A glutamate on a helix is the most distinctive residue of the site studied here. It sits one position after an aspartate and one helical turn before a second glutamate, so this part of the surface is strongly acidic. The target is a TED_complement domain-containing protein from Platyhelminthes, and the binder is an antibody Fv with a heavy chain (HC) and a light chain (LC).

Target: MGALSNLLYAMGNLEFSDSQRQASLALEYLCRTYPLVDEVVSESMGPVLHEEFIKNPDSHYLQMTPLQADILVSNKVNYTGGGWFTCFHQ

Starting HC and LC: VH: QVQLQESGPGLVKPSETLSLTCTVSGGSISIHLRTWIRQPPGKGLEWIGYIMNHGRIEYNPSLKSRVTISVDTSKSQFSLKLSSVTAADTAVYYCATRERLSDDIFNSRFVWGHGTTVTVSS VL: DIQMTQSPSSVSASVGDRVTITCRASQGVSIDLAWYQQKPGKAPKLLIYAADNLESGVPSRFSGSGSGTDFTLTISSLQPEDFATYYCQQSMFKTITFGQGTKVEIK

Structure prediction before any mutation:
Amino acid sequence: MGALSNLLYAMGNLEFSDSQRQASLALEYLCRTYPLVDEVVSESMGPVLHEEFIKNPDSHYLQMTPLQADILVSNKVNYTGGGWFTCFHQ
Amino acid sequence: QVQLQESGPGLVKPSETLSLTCTVSGGSISIHLRTWIRQPPGKGLEWIGYIMNHGRIEYNPSLKSRVTISVDTSKSQFSLKLSSVTAADTAVYYCATRERLSDDIFNSRFVWGHGTTVTVSS
Amino acid sequence: DIQMTQSPSSVSASVGDRVTITCRASQGVSIDLAWYQQKPGKAPKLLIYAADNLESGVPSRFSGSGSGTDFTLTISSLQPEDFATYYCQQSMFKTITFGQGTKVEIK
Repeated sequence: MGALSNLLYAMGNLEFSDSQRQASLALEYLCRTYPLVDEVVSESMGPVLHEEFIKNPDSHYLQMTPLQADILVSNKVNYTGGGWFTCFHQ
Repeated sequence: QVQLQESGPGLVKPSETLSLTCTVSGGSISIHLRTWIRQPPGKGLEWIGYIMNHGRIEYNPSLKSRVTISVDTSKSQFSLKLSSVTAADTAVYYCATRERLSDDIFNSRFVWGHGTTVTVSS
Repeated sequence: DIQMTQSPSSVSASVGDRVTITCRASQGVSIDLAWYQQKPGKAPKLLIYAADNLESGVPSRFSGSGSGTDFTLTISSLQPEDFATYYCQQSMFKTITFGQGTKVEIK
């Protein structure tokens, strides 16, 4: 299980808002720093959620809808089924 | 197999805008970082910029004020415009995309077009 | 801004020689390093991606190694068709950068 998939899961886990915040800030840094990570994260969460979280990484998770949370929590299973989504390994 | 082909005018007058198009065939969802690169005669390779699938664009800082990269998804194309050209912009221009081969993001590499020569001359 | 520095700038070698080219990144790029061969008048040809993966159709005398900042391209037994300029490329960060090139000449 890769570090990227774990961060996406943590960002979507509505039960633990402190972990959501930390995951959101980490993901925003990785997306701004590493272009390939940015593309993979955008494909995993969709362009709307990606744009919203990038703009307000320290606060968007507070307004996260149940659908957005489900997309993030289930990303690894749904997107690895085709074999083309990869968690960043570090 | 992903394939790329550059097209556009081979001769551009100074102060005008260089405009090129890259046509992509053979793949779509595993393709990232639609990129332009150039090579002046006798010199090394210079990255111009790229556009990501979600619309984020990055340009070489030395060219940023003159460069526009755009995508036309309906035609499977992406384009380069370079304004206010001079003789220094004479080069072979390549398009390229990063193609992923598996779910490991590092298992990927750029696929290049054939290159097109653009000469800036009166 | 990340700089890629190749060594040597040029090398003159005989057929059958082992040739080693190095590429040093000013910051760590993990394994996101590619090697290209370019012959005069031709587009660059990918040899190695992800530091040590041989591209399909590339002869096995070519190999890559390294991670982080220090990378090596090796030609185990130089052939006449290996006369070319070789470039490394990183694409880990926002900017994509190439090494300045290493010209390999046959004696």

Residues are numbered sequentially along each chain as shown. The glutamate is E39, its neighbours are D38 and E43, and around them lie P35, L36 and V40. A loop containing N78, Y79 and T80 borders the helix, with G83, W84 and C87 beyond it. In the starting model, HC H32, L33, M52 and N53 gathered around E39, HC R56 paired with D38, and LC M92 and F93 covered Y34 and T33.

No measured affinities support what follows: the structures and the binding outcomes alike were computed. Each round tested one or two substitutions on the parent, meaning the best design so far.

### Round 1: LC M92L

Against the parent, LC M92L was predicted to win on binding by a large margin, and it became the new parent. Position 92 lies in CDR-L3, where the methionine had packed against target Y34. The leucine kept that contact and added C87. Elsewhere, HC L33 now packed on P35, HC F106 packed on G83, and the LC S30 side chain hydrogen-bonded to the backbone of G83. A compact, branched hydrophobic side chain may simply have suited this nonpolar spot better than a flexible one.

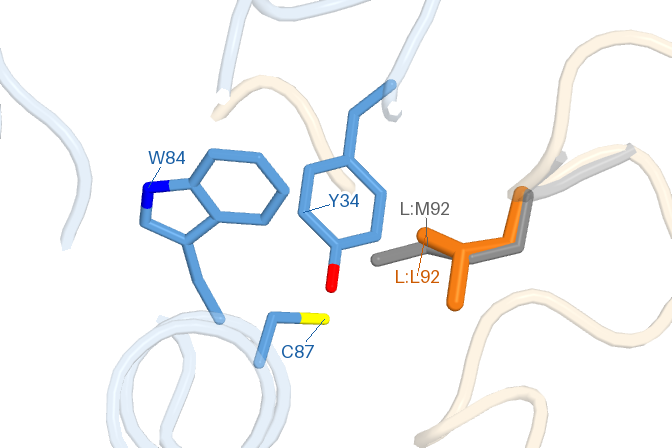
LC M92L, with the old side chain in gray, the new one in orange and target residues Y34, W84 and C87 in blue; the old binder is laid onto the new pose. Here and below, any dashes link polar atoms that lie close in one sampled model; the description keeps to bonds found in a majority of the models.

### Round 2: HC L33F + HC Y50P

Of the parent and the variant carrying HC L33F + HC Y50P, the better predicted binder was the parent, by a wide margin, and it was retained. L33, in CDR-H1, had packed on P35 and formed a hydrogen bond from its backbone to E39. Y50, in CDR-H2, had also packed on P35. The model could not place either replacement reliably, so their new contacts cannot be read. Losing the aromatic ring beside P35 may have contributed, but the pair was tested together and the round does not apportion the loss.

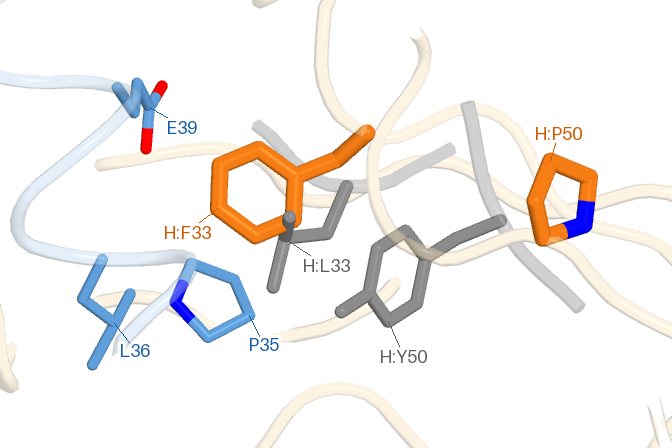
HC L33F and HC Y50P, shown with target residues P35, L36 and E39.

### Round 3: HC Y50G

The model suggested that HC Y50G left affinity for the target far lower than before, so the parent stayed in place. The tyrosine's packing on P35 disappeared, and glycine made no lasting contact of its own. Three neighbouring contacts went as well: HC L33 with P35, HC N53 packing on E39, and HC D103 with N78. HC F106 gained packing on L36. The likely reason is size, since glycine has no side chain with which to cover the proline.

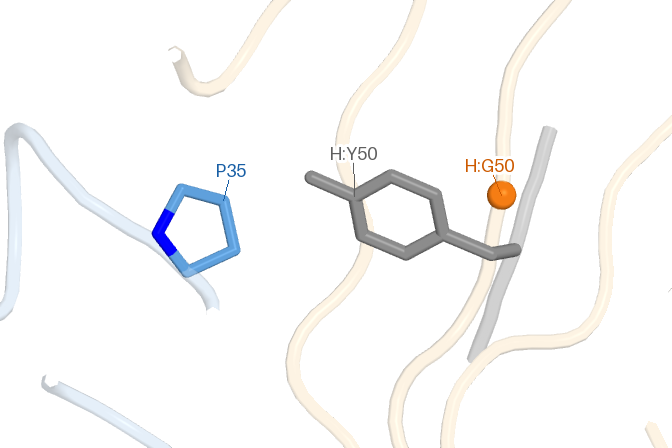
HC Y50G, shown with target residue P35.

### Round 4: HC R56D

For HC R56D, the predicted binding was severely weakened relative to the parent, which was kept. In CDR-H2, the R56 side chain had hydrogen-bonded to the backbone of C31 and R32 and formed a salt bridge with D38. The aspartate placed a negative charge close to that same D38, and repulsion between like charges is the probable cause of the loss. LC K94 gained a hydrogen bond to the backbone of R32 and packed on that residue, but HC L33 lost P35 and HC F106 lost G83.

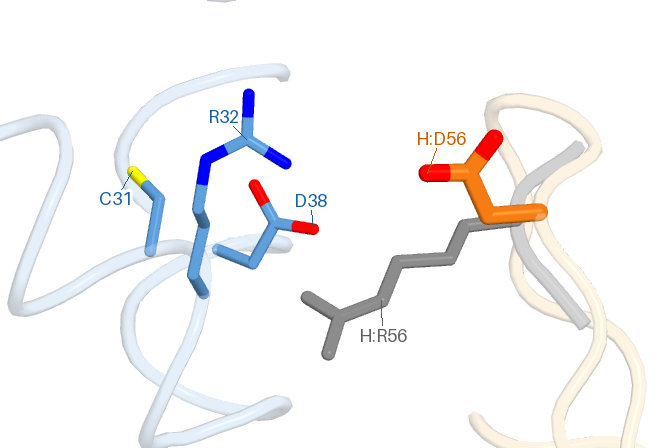
HC R56D, shown with target residues C31, R32 and D38.

### Round 5: HC I29E

The binder with HC I29E was expected to bind the target far less avidly than the parent, which therefore remained. Position 29, in CDR-H1, had no lasting target contact before or after the substitution. Around it the changes were mixed. HC H54 gained a hydrogen bond to E39 and HC R56 packed on R32, while HC L33 lost its packing on P35 and HC N53 lost its backbone hydrogen bond to E39. The contacts do not account for so large a drop, though an added negative charge facing an acidic surface could plausibly be unfavourable even without touching it.

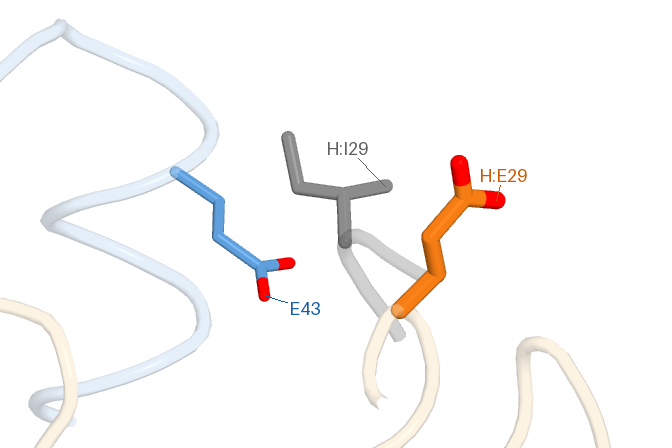
HC I29E, shown with target residue E43.

### Round 6: HC R56K + HC F106M

Against the parent, HC R56K + HC F106M was predicted to lose on binding, and heavily, so the parent was unchanged. The lysine kept the positive charge at position 56 but made only marginal contact with D38, without the arginine's salt bridge or its hydrogen bonds to the backbone of C31 and R32. In CDR-H3, F106 had packed on G83 and W84, whereas M106 packed on Y79 and G81. HC R100 gained V40, but contacts from HC M52 to D38, HC D103 to N78 and LC S30 to the backbone of G83 were lost. The weaker hold on D38 may have mattered, but the two substitutions cannot be separated here.

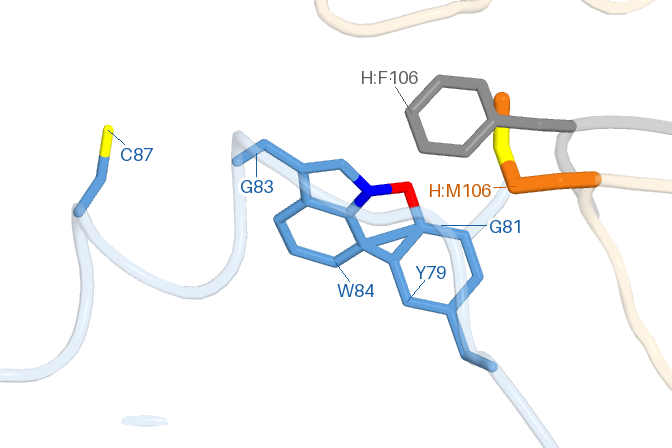
HC F106M, shown with target residues Y79, G81, G83, W84 and C87.

### Round 7: HC D103F

Of the parent and the HC D103F variant, the better predicted binder was the parent, again by a wide margin, and it was carried on. D103 sits in CDR-H3, where it packed on target N78. The phenylalanine packed on the same asparagine, and no other contact was seen to change. The modelled contacts therefore leave the loss unexplained. Replacing a small charged residue with a large, greasy one beside a polar asparagine is a poor match in principle, but that is only a tentative reading.

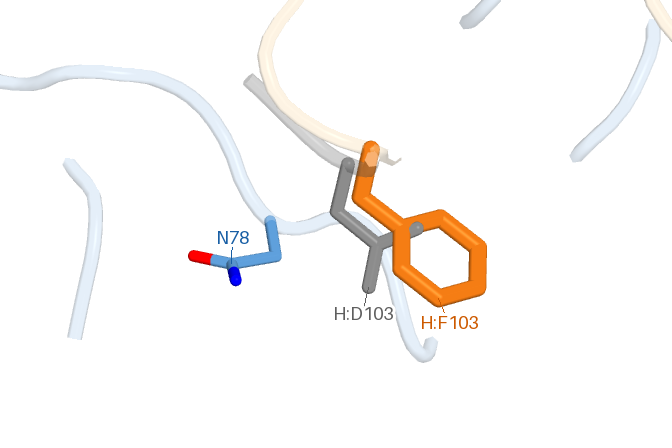
HC D103F, shown with target residue N78.

### Round 8: HC Y50D

The model suggested that HC Y50D left affinity for the target much lower than before, and the parent was kept. The substitution returned to the CDR-H2 position whose tyrosine packed on P35. The aspartate could not be placed with confidence, so its contacts remain unknown. A small, charged side chain would be expected to make a poor partner for a nonpolar proline.

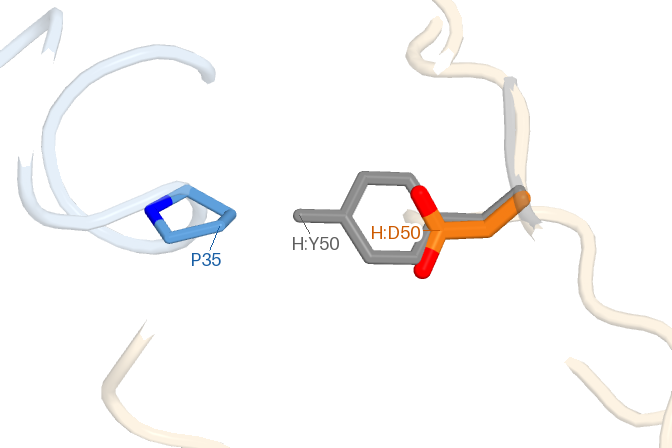
HC Y50D, shown with target residue P35.

### Round 9: HC H32K

For HC H32K, the predicted binding was essentially unchanged relative to the parent, which was retained. In CDR-H1, H32 had hydrogen-bonded to E39 and packed on it. The lysine still packed on E39 and, in place of the hydrogen bond, formed a salt bridge with E43. LC S30 gained packing on C87 and HC D103 lost N78. One polar interaction with an acidic residue seems to have been exchanged for another, which would fit the even result.

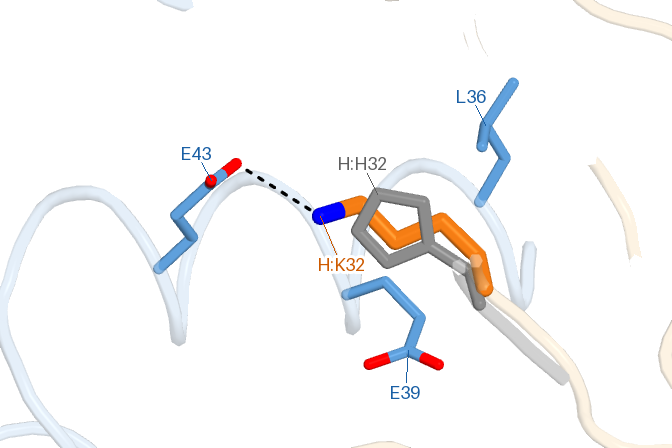
HC H32K, shown with target residues L36, E39 and E43.

### Round 10: HC M52Y + LC S30D

The binder with HC M52Y + LC S30D was expected to bind the target less avidly than the parent, a plain loss, and the parent stood. In CDR-H2, Y52 packed on the same three residues as M52 had: P35, D38 and E39. In CDR-L1, S30 gave up its side-chain hydrogen bond to the backbone of G83, and D30 packed on W84 instead. HC R56 lost its salt bridge with D38 and its hydrogen bonds to the backbone of C31 and R32. HC F106 gained G81, and LC K94 gained a hydrogen bond to the backbone of R32. The disturbed arginine is a likely contributor, but which substitution disturbed it was not resolved.

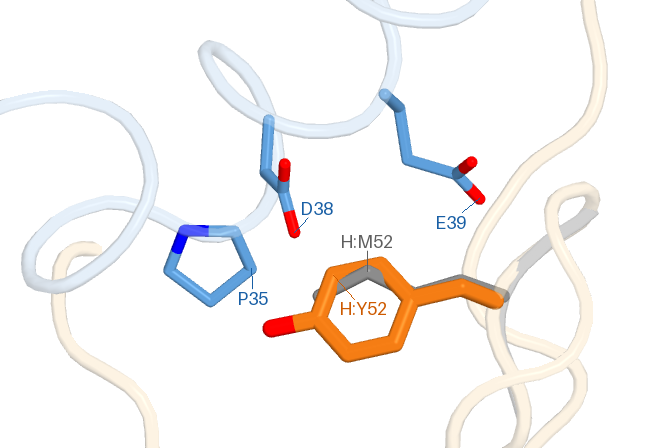
HC M52Y, shown with target residues P35, D38 and E39.

### Round 11: LC S30G

Against the parent, LC S30G was predicted to win on binding by a clear margin, and it became the new parent. The serine's hydrogen bond to the backbone of G83 was lost, and the glycine only grazed G83, C87 and Q90. HC F106 shifted its packing from G83 to L36. On contacts alone this looks like a loss, so they do not explain the predicted gain.

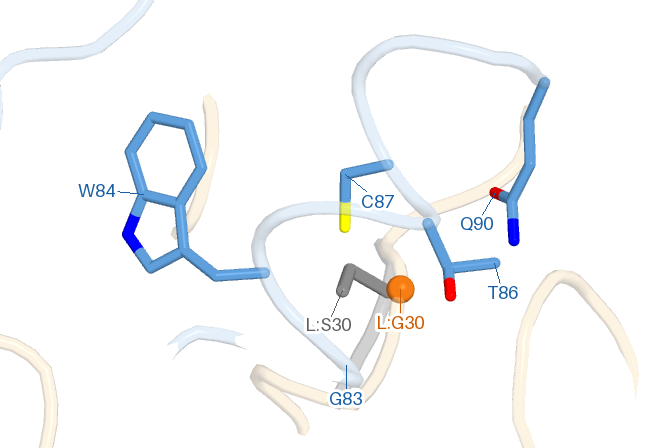
LC S30G, shown with target residues G83, W84, T86, C87 and Q90.

### Round 12: HC S30K + HC F106G

Of the parent and the variant carrying HC S30K + HC F106G, the better predicted binder was the variant, by a clear margin, and it became the parent. HC position 30, in CDR-H1, made no lasting contact as serine or as lysine. In CDR-H3, F106 had packed on L36, Y79 and W84, whereas G106 came only lightly against Y79 and T80. HC I105 gained packing on Y79, and LC I31 moved from G83 to G81. An added positive charge may favour an acidic surface at a distance, but neither substitution was tested alone, so the credit stays undivided.

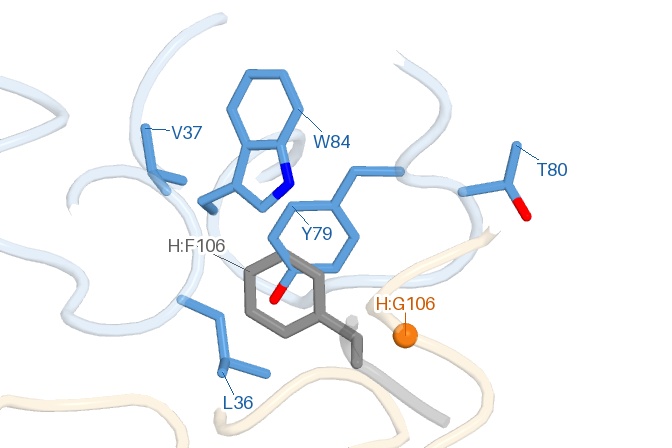
HC F106G, shown with target residues L36, V37, Y79, T80 and W84.

### Round 13: HC N53S + LC K94P

The model suggested that HC N53S + LC K94P left affinity for the target about where it was, and the parent was kept. In CDR-H2, both N53 and S53 made a backbone hydrogen bond to E39. The serine gave up the asparagine's packing on that glutamate and added a second hydrogen bond to it. In CDR-L3, K94 had brushed R32, T33 and P35, while P94 packed on T33 and P35. The main polar link to E39 survived, which is consistent with little overall change.

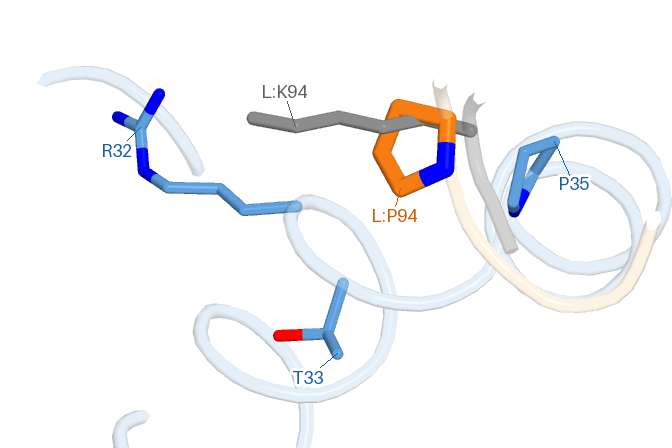
LC K94P, shown with target residues R32, T33 and P35.

### Round 14: HC M52Y

For HC M52Y, now tested alone, the predicted binding was weakened relative to the parent, which remained. Y52 again packed on P35, D38 and E39, just as M52 did. HC R56 lost its hydrogen bonds to the backbone of C31 and R32 and its packing on R32. HC L33 gained packing on E39, and LC K94 took up a hydrogen bond to the backbone of R32 and packed there. The bulkier tyrosine may have cost binding indirectly, through the neighbouring arginine.

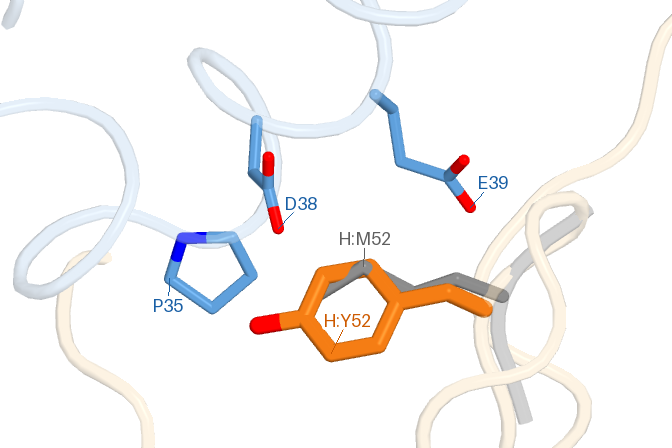
HC M52Y on the later parent, shown with target residues P35, D38 and E39.

### Round 15: HC I105W

The binder with HC I105W was expected to bind the target about as avidly as the parent, which was retained. In CDR-H3, I105 packed on L36, V40 and Y79 and shared a backbone-to-backbone hydrogen bond with N78. The tryptophan kept all of these and also packed on E39 and E43. Its larger surface brought no predicted benefit, perhaps because the added contacts were with charged residues that gain little from a mostly nonpolar ring.

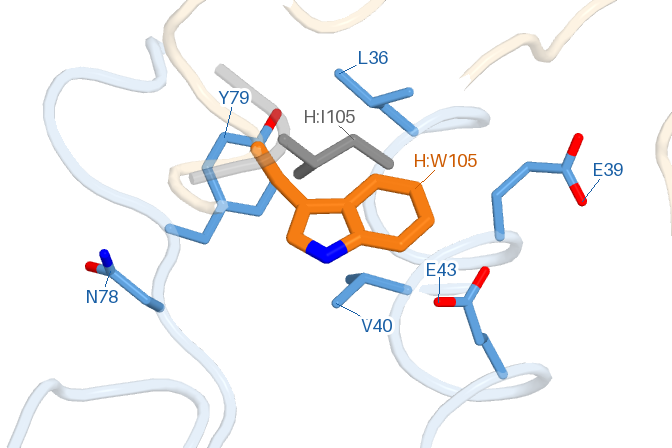
HC I105W, shown with target residues L36, E39, V40, E43, N78 and Y79.

### The final design

The best design overall was the parent that emerged from round 12, carrying LC M92L, LC S30G, HC S30K and HC F106G. It was predicted to bind far better than the starting design.

Final HC and LC: VH: QVQLQESGPGLVKPSETLSLTCTVSGGSIKIHLRTWIRQPPGKGLEWIGYIMNHGRIEYNPSLKSRVTISVDTSKSQFSLKLSSVTAADTAVYYCATRERLSDDIGNSRFVWGHGTTVTVSS VL: DIQMTQSPSSVSASVGDRVTITCRASQGVGIDLAWYQQKPGKAPKLLIYAADNLESGVPSRFSGSGSGTDFTLTISSLQPEDFATYYCQQSLFKTITFGQGTKVEIK

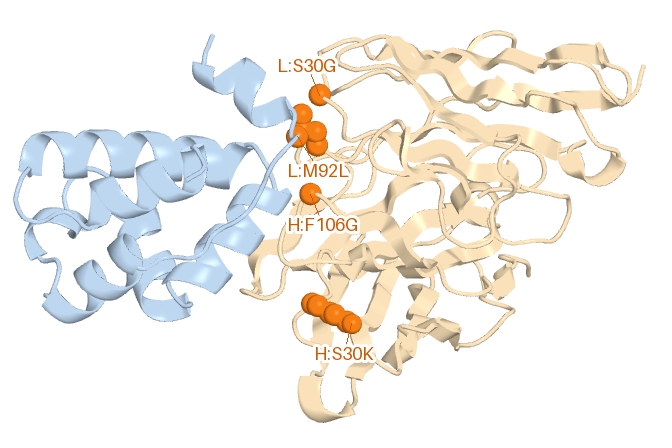
The whole final complex, with the target in pale blue, the binder in pale orange and the side chains that differ from the start as orange spheres.

### What this target wants from a binder

The predictions favor a heavy chain that answers the acidic helix with positive or hydrogen-bonding groups. Arginine at HC 56 is the clearest case: it pairs with D38 and reaches the backbone of C31 and R32. Aspartate there lost heavily, and lysine did so too, though only alongside F106M. At HC 32, histidine and lysine scored alike, each engaging the glutamates. An acidic residue at HC 29 is best avoided.

Beside P35, the predictions favor tyrosine at HC 50, since glycine and aspartate each lost heavily alone, as did proline in combination with L33F. Methionine is preferred to tyrosine at HC 52, although both pack on the same residues. HC 105 needs a hydrophobic side chain over L36, V40 and Y79, and isoleucine served as well as tryptophan. At HC 103, aspartate is favored over phenylalanine, for reasons the contacts do not show.

On the light chain, leucine at 92 is favored over methionine against Y34, and glycine at 30 over serine. Lysine at HC 30 with glycine at HC 106 is supported only as a pair, and serine at HC 53 with proline at LC 94 appears tolerated on the same terms. More contact did not reliably mean better predicted binding; keeping the arginine on D38 and the tyrosine on P35 seems to matter more.